# Tuning a nanobody against a Sebaldella cytoplasmic protein

The target is a cytoplasmic protein from Sebaldella, possibly a single domain of it.

Target sequence: MNEIMYHEEKDYTIKAKGKNEEEVIGKIFTILKKTVTSDIEGIVIKLEPVNVYEISKKTEEYTETFLWFFMPRKKQEIEIELKIVVSVKYVKI

Starting nanobody, numbered sequentially along the chain: QVQLVESGGGLVQAGGSLRLSCAVSGRTSSTDNMGWFRQAPGKEREFVATIGGDGDFTLYADSVKGRFTISRDTAKNMVFLQMNSLKIEDTALYYCAVGRSSVIGLRPSSGAIRYWGQGTQVTVSS

Co-folded model of the target and the binder:
Amino acid sequence: MNEIMYHEEKDYTIKAKGKNEEEVIGKIFTILKKTVTSDIEGIVIKLEPVNVYEISKKTEEYTETFLWFFMPRKKQEIEIELKIVVSVKYVKI
Amino acid sequence: QVQLVESGGGLVQAGGSLRLSCAVSGRTSSTDNMGWFRQAPGKEREFVATIGGDGDFTLYADSVKGRFTISRDTAKNMVFLQMNSLKIEDTALYYCAVGRSSVIGLRPSSGAIRYWGQGTQVTVSS
Repeated sequence: MNEIMYHEEKDYTIKAKGKNEEEVIGKIFTILKKTVTSDIEGIVIKLEPVNVYEISKKTEEYTETFLWFFMPRKKQEIEIELKIVVSVKYVKI
Repeated sequence: QVQLVESGGGLVQAGGSLRLSCAVSGRTSSTDNMGWFRQAPGKEREFVATIGGDGDFTLYADSVKGRFTISRDTAKNMVFLQMNSLKIEDTALYYCAVGRSSVIGLRPSSGAIRYWGQGTQVTVSS
């Protein structure tokens, strides 16, 4: 009788950028899900983030000037890099 | 039909740098992920780096993190790999790849990669 369910801990380091922290963190976890699902050779039953480490966070502000008004506008870009340790349970096929 | 042409490979001393380029021709979506894989003699092809369609994310293999930088020029439909602090273990045939935006393929056999290039040789000498 063969056990067909496996359990692994894997880590991934993902860097993304966006206009605010909520968007960037949400994007990183979307990327994580897409990455784990294709990285695992099998059918993923459960994916559980068990540790999340912030590797870096960079905030850049830009000033844009409208040509005919010369009115500065501030814009923001945030770049976050996370290391995420996931517990993955899957079935090989 | 899509073709990927890698360039920039060559012979370099350990500790040196190289920059690989990949030109993409044909119909691809601007949102497709692009990436680099490598295959050393006698080893399986392995993931190196990937970049999102608009450059909005990057992901690196642990073995190259901090040394390699992936980037893309969407207007020119090109992707680049800046390789610094090269080691003898980095010696391999480097392949450019195009993947679907819905899947981030780290395994060459995962089915996430739509197109492969022919490869460019990088050789690191002591």

Every structure here is computed rather than measured, and each verdict on binding is a prediction drawn from the modeled interface.

## Step 1: F57Y

The binder's Phe57, in CDR2, rests against Ala16 on a target strand and Ile31 on a target helix. Would swapping the starting sequence, our first parent, for the F57Y variant improve predicted binding?

Result: No, a setback.

Tyrosine keeps both contacts, but the binder's Ile104 loses touch with the target's Thr35. The contacts do not explain how a hydroxyl causes this. Phe57 stays.

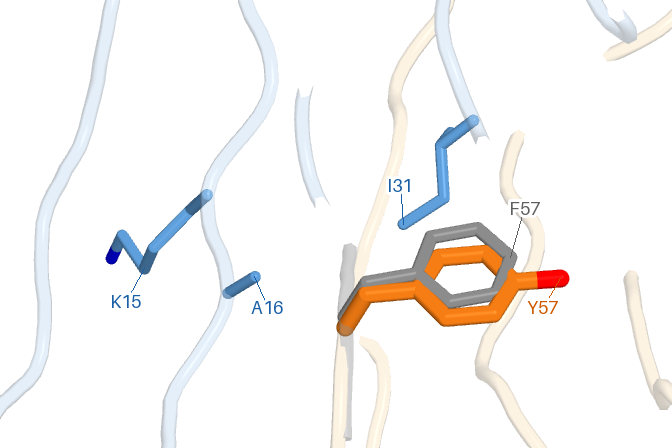
F57Y near target Lys15, Ala16 and Ile31, with the old side chain in gray, the new one in orange and target residues in blue. In every panel, a dashed line is a polar contact in that particular model; the text goes by what most predictions agree on, which may be fewer bonds.

## Step 2: G55D/D56G

In CDR2, Gly55 only grazes the target's Lys17, while Asp56 hydrogen-bonds to Lys17 backbone to backbone and forms a salt bridge with the target's Lys27. How does G55D/D56G fare against the parent sequence?

Result: It fares far worse in the prediction.

The model cannot place this variant reliably. Moving the acid back one position may break the salt bridge, and losing Gly55 may strain the loop.

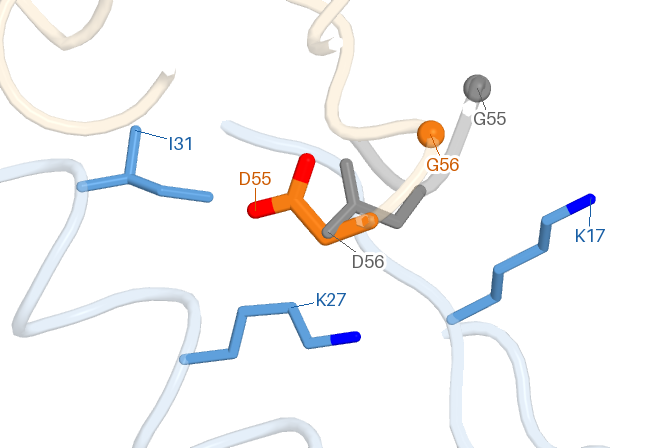
G55D/D56G overlaid on the parent's pose, near target Lys17, Lys27 and Ile31.

## Step 3: L106K

The binder's Leu106, in CDR3, nestles among the target's Tyr12, Thr35 and Asp39. What does L106K do to predicted affinity?

Result: It lowers it sharply.

No dependable binding mode emerges. Although Asp39 offers an opposite charge, this spot between strand and helix probably calls for a nonpolar side chain, and burying lysine's charge is costly.

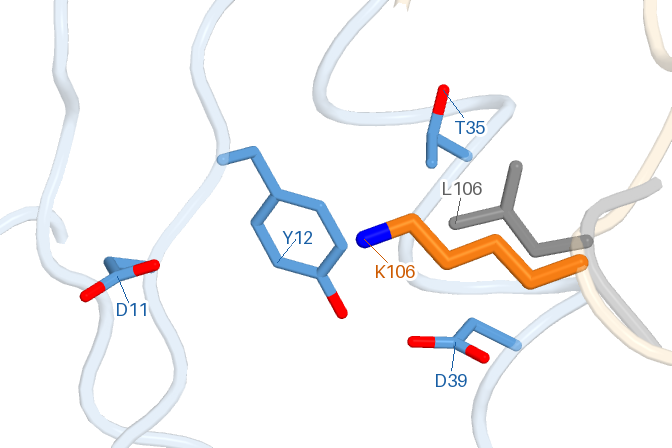
L106K overlaid on the parent's pose, with target Asp11, Tyr12, Thr35 and Asp39.

## Step 4: F57D/S101Q

The binder's Phe57 covers target Ala16 and Ile31, and Ser101 in CDR3 hydrogen-bonds through its backbone to target Lys34. Is F57D/S101Q predicted to bind less well than the parent sequence?

Result: Yes, much weaker binding is predicted.

The variant's position on the target is uncertain. A small acid in place of a ring on a greasy patch is the likelier culprit, though Gln101 may contribute.

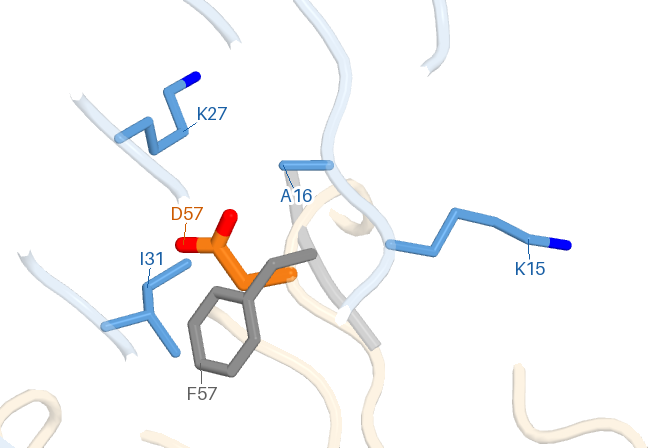
F57D overlaid on the parent's pose, near target Lys15, Ala16, Lys27 and Ile31.

## Step 5: T58L

The binder's Thr58, in CDR2, pairs its backbone with that of Lys15 on the target strand. Is T58L positive, negative or null for predicted affinity?

Result: Strongly negative, most likely.

The model finds no convincing complex. Leucine could make the same backbone bond, so the side chain seems to matter: perhaps a purely nonpolar one is a poor neighbor for Lys15.

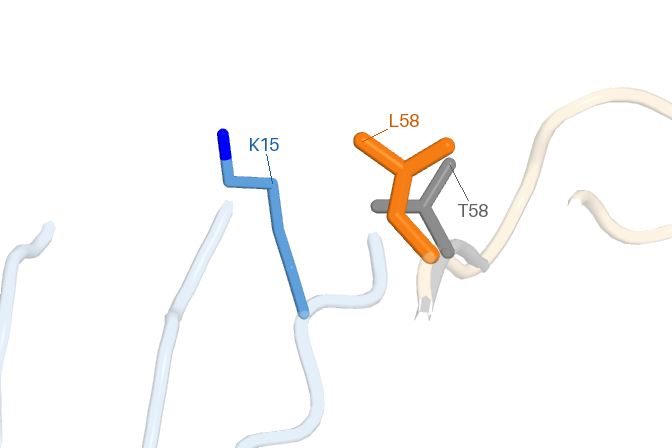
T58L beside target Lys15.

## Step 6: F57Y/L59M

In CDR2, Phe57 lies on target Ala16 and Ile31, and Leu59 leans on target Ile14. Would trading the parent sequence for F57Y/L59M improve predicted binding?

Result: Yes, an improvement.

Tyr57 keeps the ring's contacts, while Met59 reaches Tyr12 and Thr35 as well as Ile14. In CDR3, Ser102 and Val103 engage the target's Lys34, and Ile104 gives up its contacts. Since F57Y alone was a setback, the gain points to methionine, alone or in concert with tyrosine. Its long, flexible chain probably bridges strand and helix better than leucine does. This variant becomes the parent sequence.

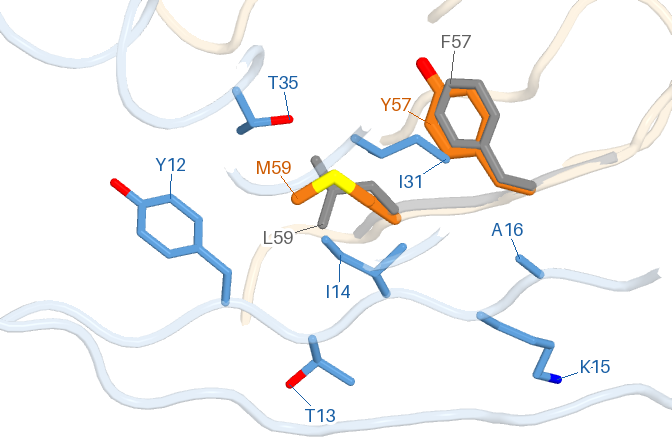
F57Y/L59M with target Tyr12, Ile14, Ala16, Ile31 and Thr35.

## Step 7: G55S/R107S

The binder's Gly55 brushes target Lys17. Arg107, in CDR3, hydrogen-bonds to the backbone of target Ser38 and Asp39, lies along Asp39 and Glu41, and forms a salt bridge with Glu41. How does G55S/R107S compare with the parent sequence?

Result: It is predicted to fare far worse.

The docking becomes unreliable. Serine has neither the reach nor the charge to stand in for arginine at this acidic end of the helix, though the change at 55 may share the blame.

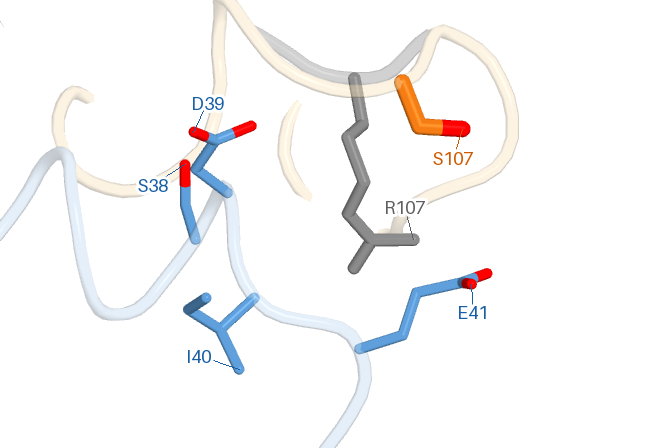
R107S overlaid on the parent's pose, with target Ser38, Asp39, Ile40 and Glu41.

## Step 8: D54E/G55T

In CDR2, Asp54 has no lasting contact with the target, and Gly55 just skims its Lys17. What does D54E/G55T do to expected affinity?

Result: It lowers it greatly.

The model settles on no trustworthy arrangement, and lost contacts hardly explain why. Glycine permits backbone angles that threonine resists, so loop shape may be at issue.

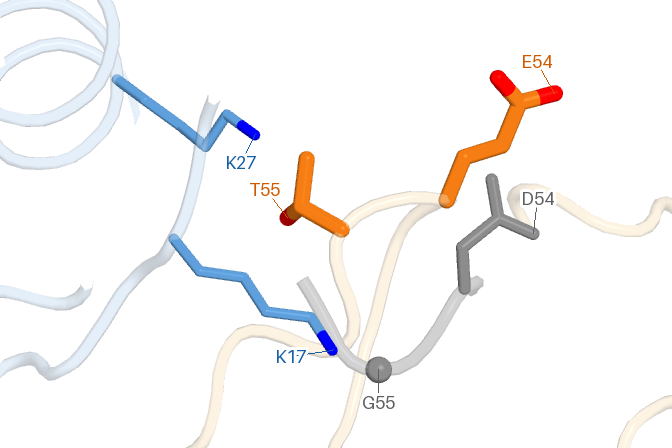
D54E/G55T overlaid on the parent's pose, near target Lys17 and Lys27.

## Step 9: G55N/S110P

The binder's Gly55 and CDR3 residue Ser110 make only glancing contact, with target Lys17 and Ser38 respectively. Is G55N/S110P expected to bind less well than the parent sequence?

Result: Yes, far weaker binding is predicted.

The complex cannot be modeled with confidence. Both changes restrict the backbone, proline especially, so either loop could be distorted.

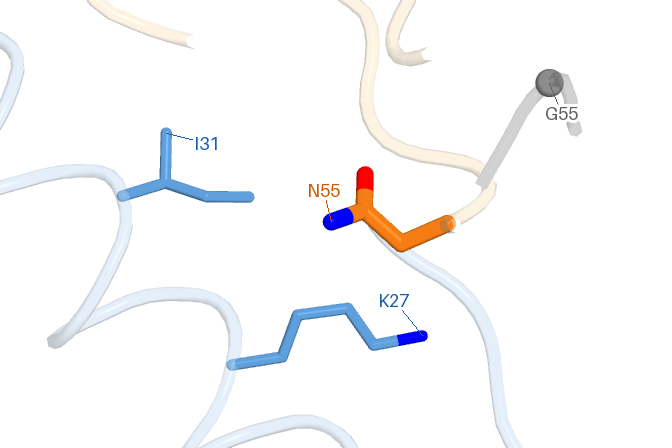
G55N overlaid on the parent's pose, near target Lys27 and Ile31.

## Step 10: Y57L

The binder's Tyr57 sits against target Ala16 and Ile31. Does Y57L rate as positive, negative or null for predicted affinity?

Result: Negative, most likely, and by a wide margin.

No reliable fit is found. This change stands alone, and it suggests that being hydrophobic is not enough here: the patch seems to need a broad, flat aromatic ring.

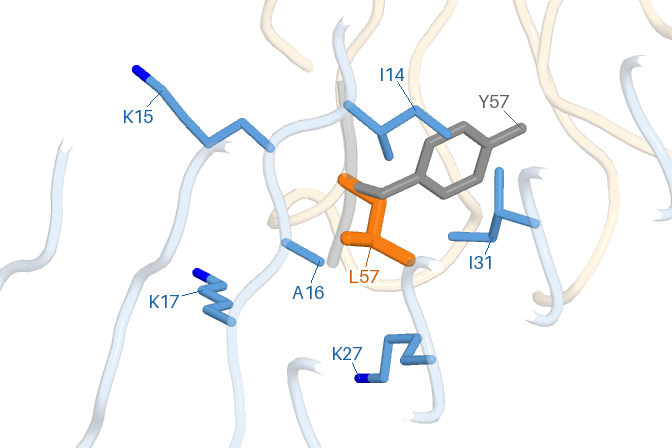
Y57L overlaid on the parent's pose, with target Ile14, Ala16, Lys27 and Ile31.

## Step 11: D56N/Y57R

The binder's Asp56 bonds to the backbone of target Lys17 and pairs with the charge of Lys27, while Tyr57 covers Ala16 and Ile31. Would replacing the parent sequence with D56N/Y57R improve modeled binding?

Result: No, a major setback.

The binding mode is left in doubt. Together the changes remove an acid, remove the ring and add positive charge facing a lysine-rich surface, any of which could hurt.

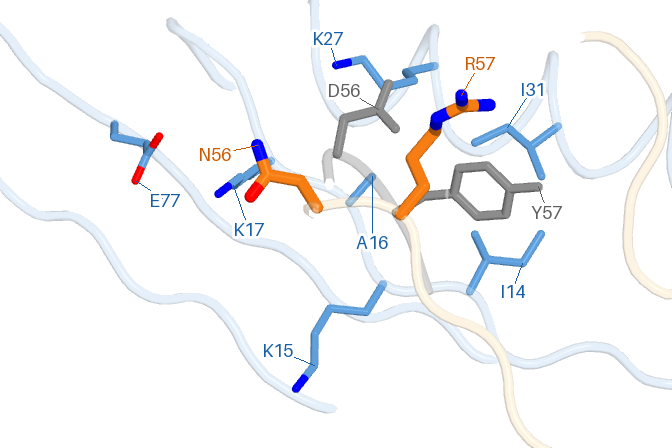
D56N/Y57R overlaid on the parent's pose, with target Lys15, Ala16, Lys17, Lys27 and Ile31.

## Step 12: T58V/M59N

The binder's Thr58 shares a backbone hydrogen bond with target Lys15, and Met59 touches Tyr12, Ile14 and Thr35. How does T58V/M59N fare next to the parent sequence?

Result: Far worse, by prediction.

The model offers no firm placement. Valine makes position 58 nonpolar, as leucine did, while asparagine puts a short polar group on a largely hydrophobic surface. Either could be responsible.

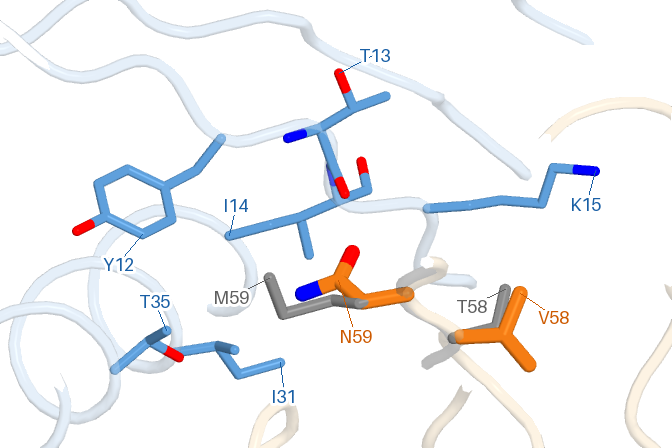
T58V/M59N overlaid on the parent's pose, with target Tyr12, Ile14, Lys15 and Thr35.

## Step 13: T31D/T58E

The binder's Thr31, in CDR1, makes no consistent target contact, and Thr58 holds the backbone of target Lys15. What does T31D/T58E do to predicted affinity?

Result: It raises it.

Glu58 keeps the backbone bond and adds a salt bridge to Lys15, a plausible source of the gain. The binder's Asp31 stays off the target, but the two changes are not tested separately. CDR3 also shifts: Ser101 and Ile104 take over at target Lys34 from Ser102 and Val103, Ile104 meets target Ile31, and Leu106 eases off Asp39. Both changes join the parent sequence.

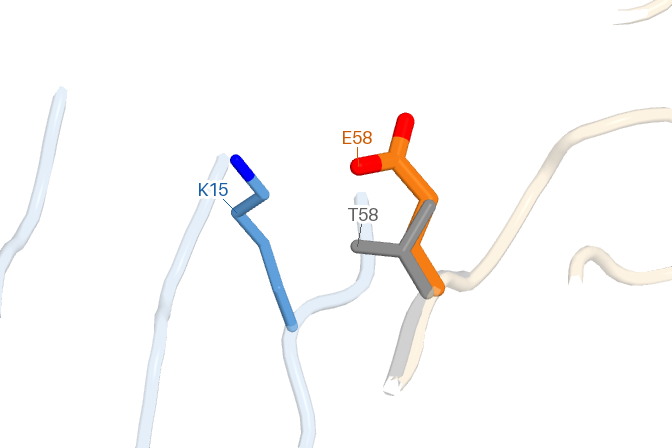
T58E beside target Lys15.

## Step 14: N33A

The binder's Asn33, in CDR1, has no persistent contact with the target. Is N33A predicted to bind less well than the parent sequence?

Result: No, better binding is predicted.

Ala33 makes no steady contact either, so the effect looks indirect. Ser102 again hydrogen-bonds to target Lys34, and Val103 settles against Ile31 and Lys34, replacing the contacts of Ser101 and Ile104. A smaller residue may let CDR3 sit more comfortably, though the contacts alone do not establish that. Ala33 is carried forward.

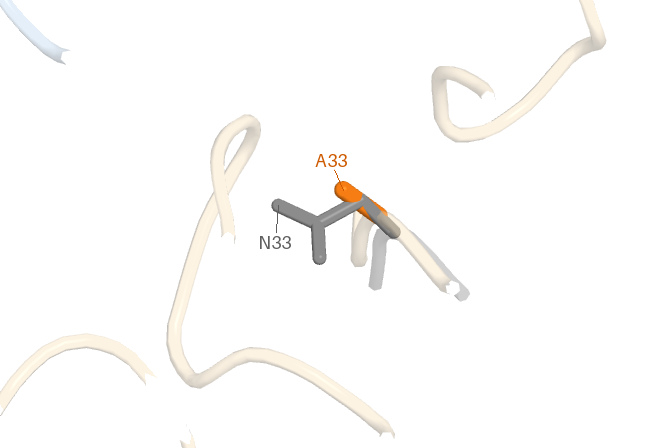
N33A, with no target residue close enough to be drawn.

## Step 15: G55Y

The binder's Gly55 lies at the fringe of target Lys17. Is G55Y positive, negative or null for expected affinity?

Result: Negative, most likely.

Tyr55 finds no stable partner on the target. The loop probably gives up glycine's freedom for nothing in return. The loss is milder than in the paired changes at 55, so their partners may have mattered too.

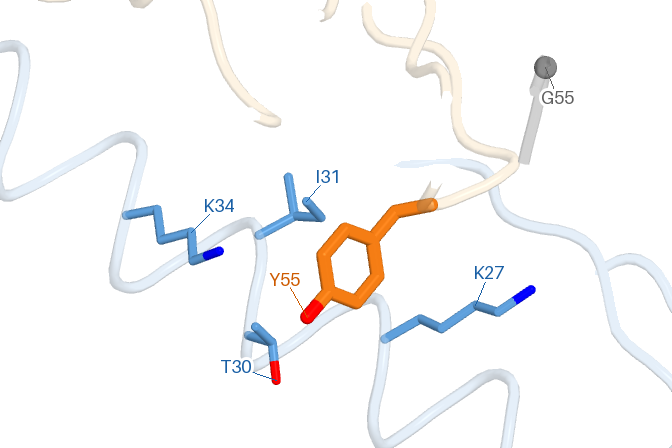
G55Y with the parent overlaid on the new pose, near target Lys27, Thr30, Ile31 and Lys34.

## Step 16: D56A

The binder's Asp56 bonds to the backbone of target Lys17 and lies against Lys27, forming a salt bridge. Would swapping the parent sequence for D56A improve predicted binding?

Result: No, a step backward.

Ala56 only brushes Lys15, Ala16, Lys17 and Lys27. The backbone bond disappears along with the salt bridge, suggesting that the acid helps hold this stretch against the target strand.

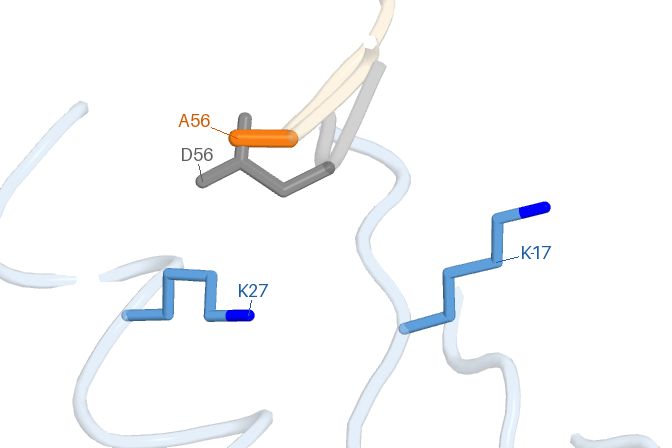
D56A with target Lys17 and Lys27.

## Step 17: L106F/S110A

In CDR3, Leu106 fits among target Tyr12, Thr35 and Asp39 and hydrogen-bonds to Asp39 through its backbone, while Ser110 lightly touches Ser38. How does L106F/S110A fare against the parent sequence?

Result: It fares far worse in the model.

Phe106 keeps Tyr12 and the backbone bond but no longer sits snugly against Thr35 or Asp39, and Ala110 makes no steady contact. The binder's Met59 also loses Tyr12, and Arg107 loses its bond to the Asp39 backbone. The ring may be too bulky and push its neighbors away, although S110A cannot be excluded.

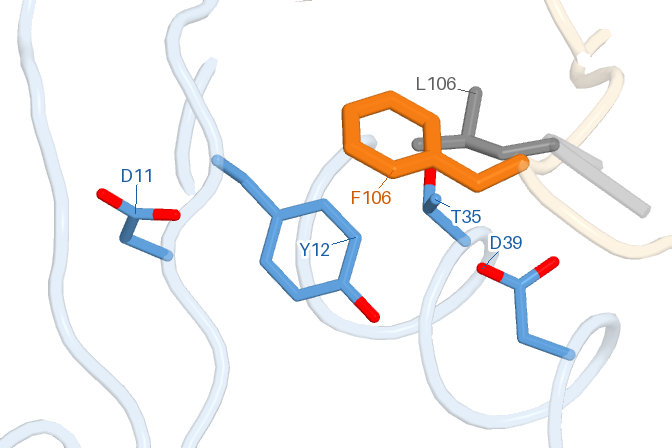
L106F with target Asp11, Tyr12, Thr35 and Asp39.

## What this target wants from a binder

The best design is the variant from step 14, carrying T31D/N33A/F57Y/T58E/L59M. It is predicted to bind far better than the starting nanobody, with a confidently modeled interface.

Final sequence: QVQLVESGGGLVQAGGSLRLSCAVSGRTSSDDAMGWFRQAPGKEREFVATIGGDGDYEMYADSVKGRFTISRDTAKNMVFLQMNSLKIEDTALYYCAVGRSSVIGLRPSSGAIRYWGQGTQVTVSS

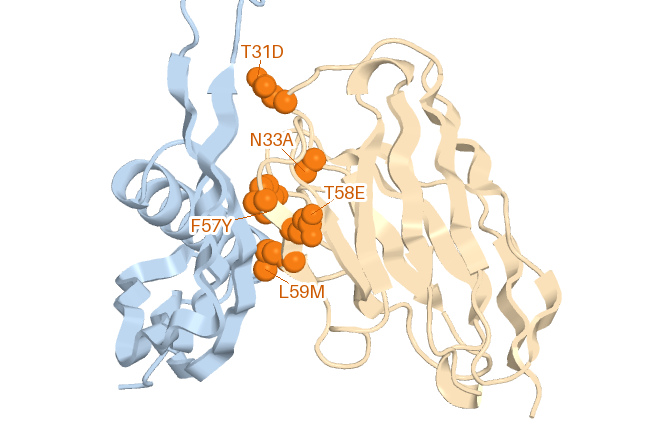
The final complex, with the target in pale blue, the binder in pale orange and side chains that differ from the start as orange spheres.

The predictions favor a CDR2 that pairs its backbone with the target strand at Lys15 and Lys17 and alternates acidic and hydrophobic side chains. Acids at binder positions 56 and 58 meet target Lys27 and Lys15. Position 57 needs an aromatic ring over Ile14, Ala16 and Ile31, and a flexible methionine at 59 suits Tyr12 and Ile14.

Along the target helix, they favor CDR3's Ser102 and Val103 at Lys34, a medium-sized aliphatic residue like Leu106 among Tyr12, Thr35 and Asp39, and the long, positive Arg107 at Asp39 and Glu41. The framework's Lys65 adds a salt bridge to target Glu81. Away from the interface, alanine is preferred to asparagine at binder position 33.

The models argue against replacing Gly55, removing the acid at 56, losing the ring at 57, making 58 nonpolar or putting lysine at 106. With less certainty, since these changes came in pairs, they also disfavor a short polar residue at 59, a bulky ring at 106 and the loss of Arg107.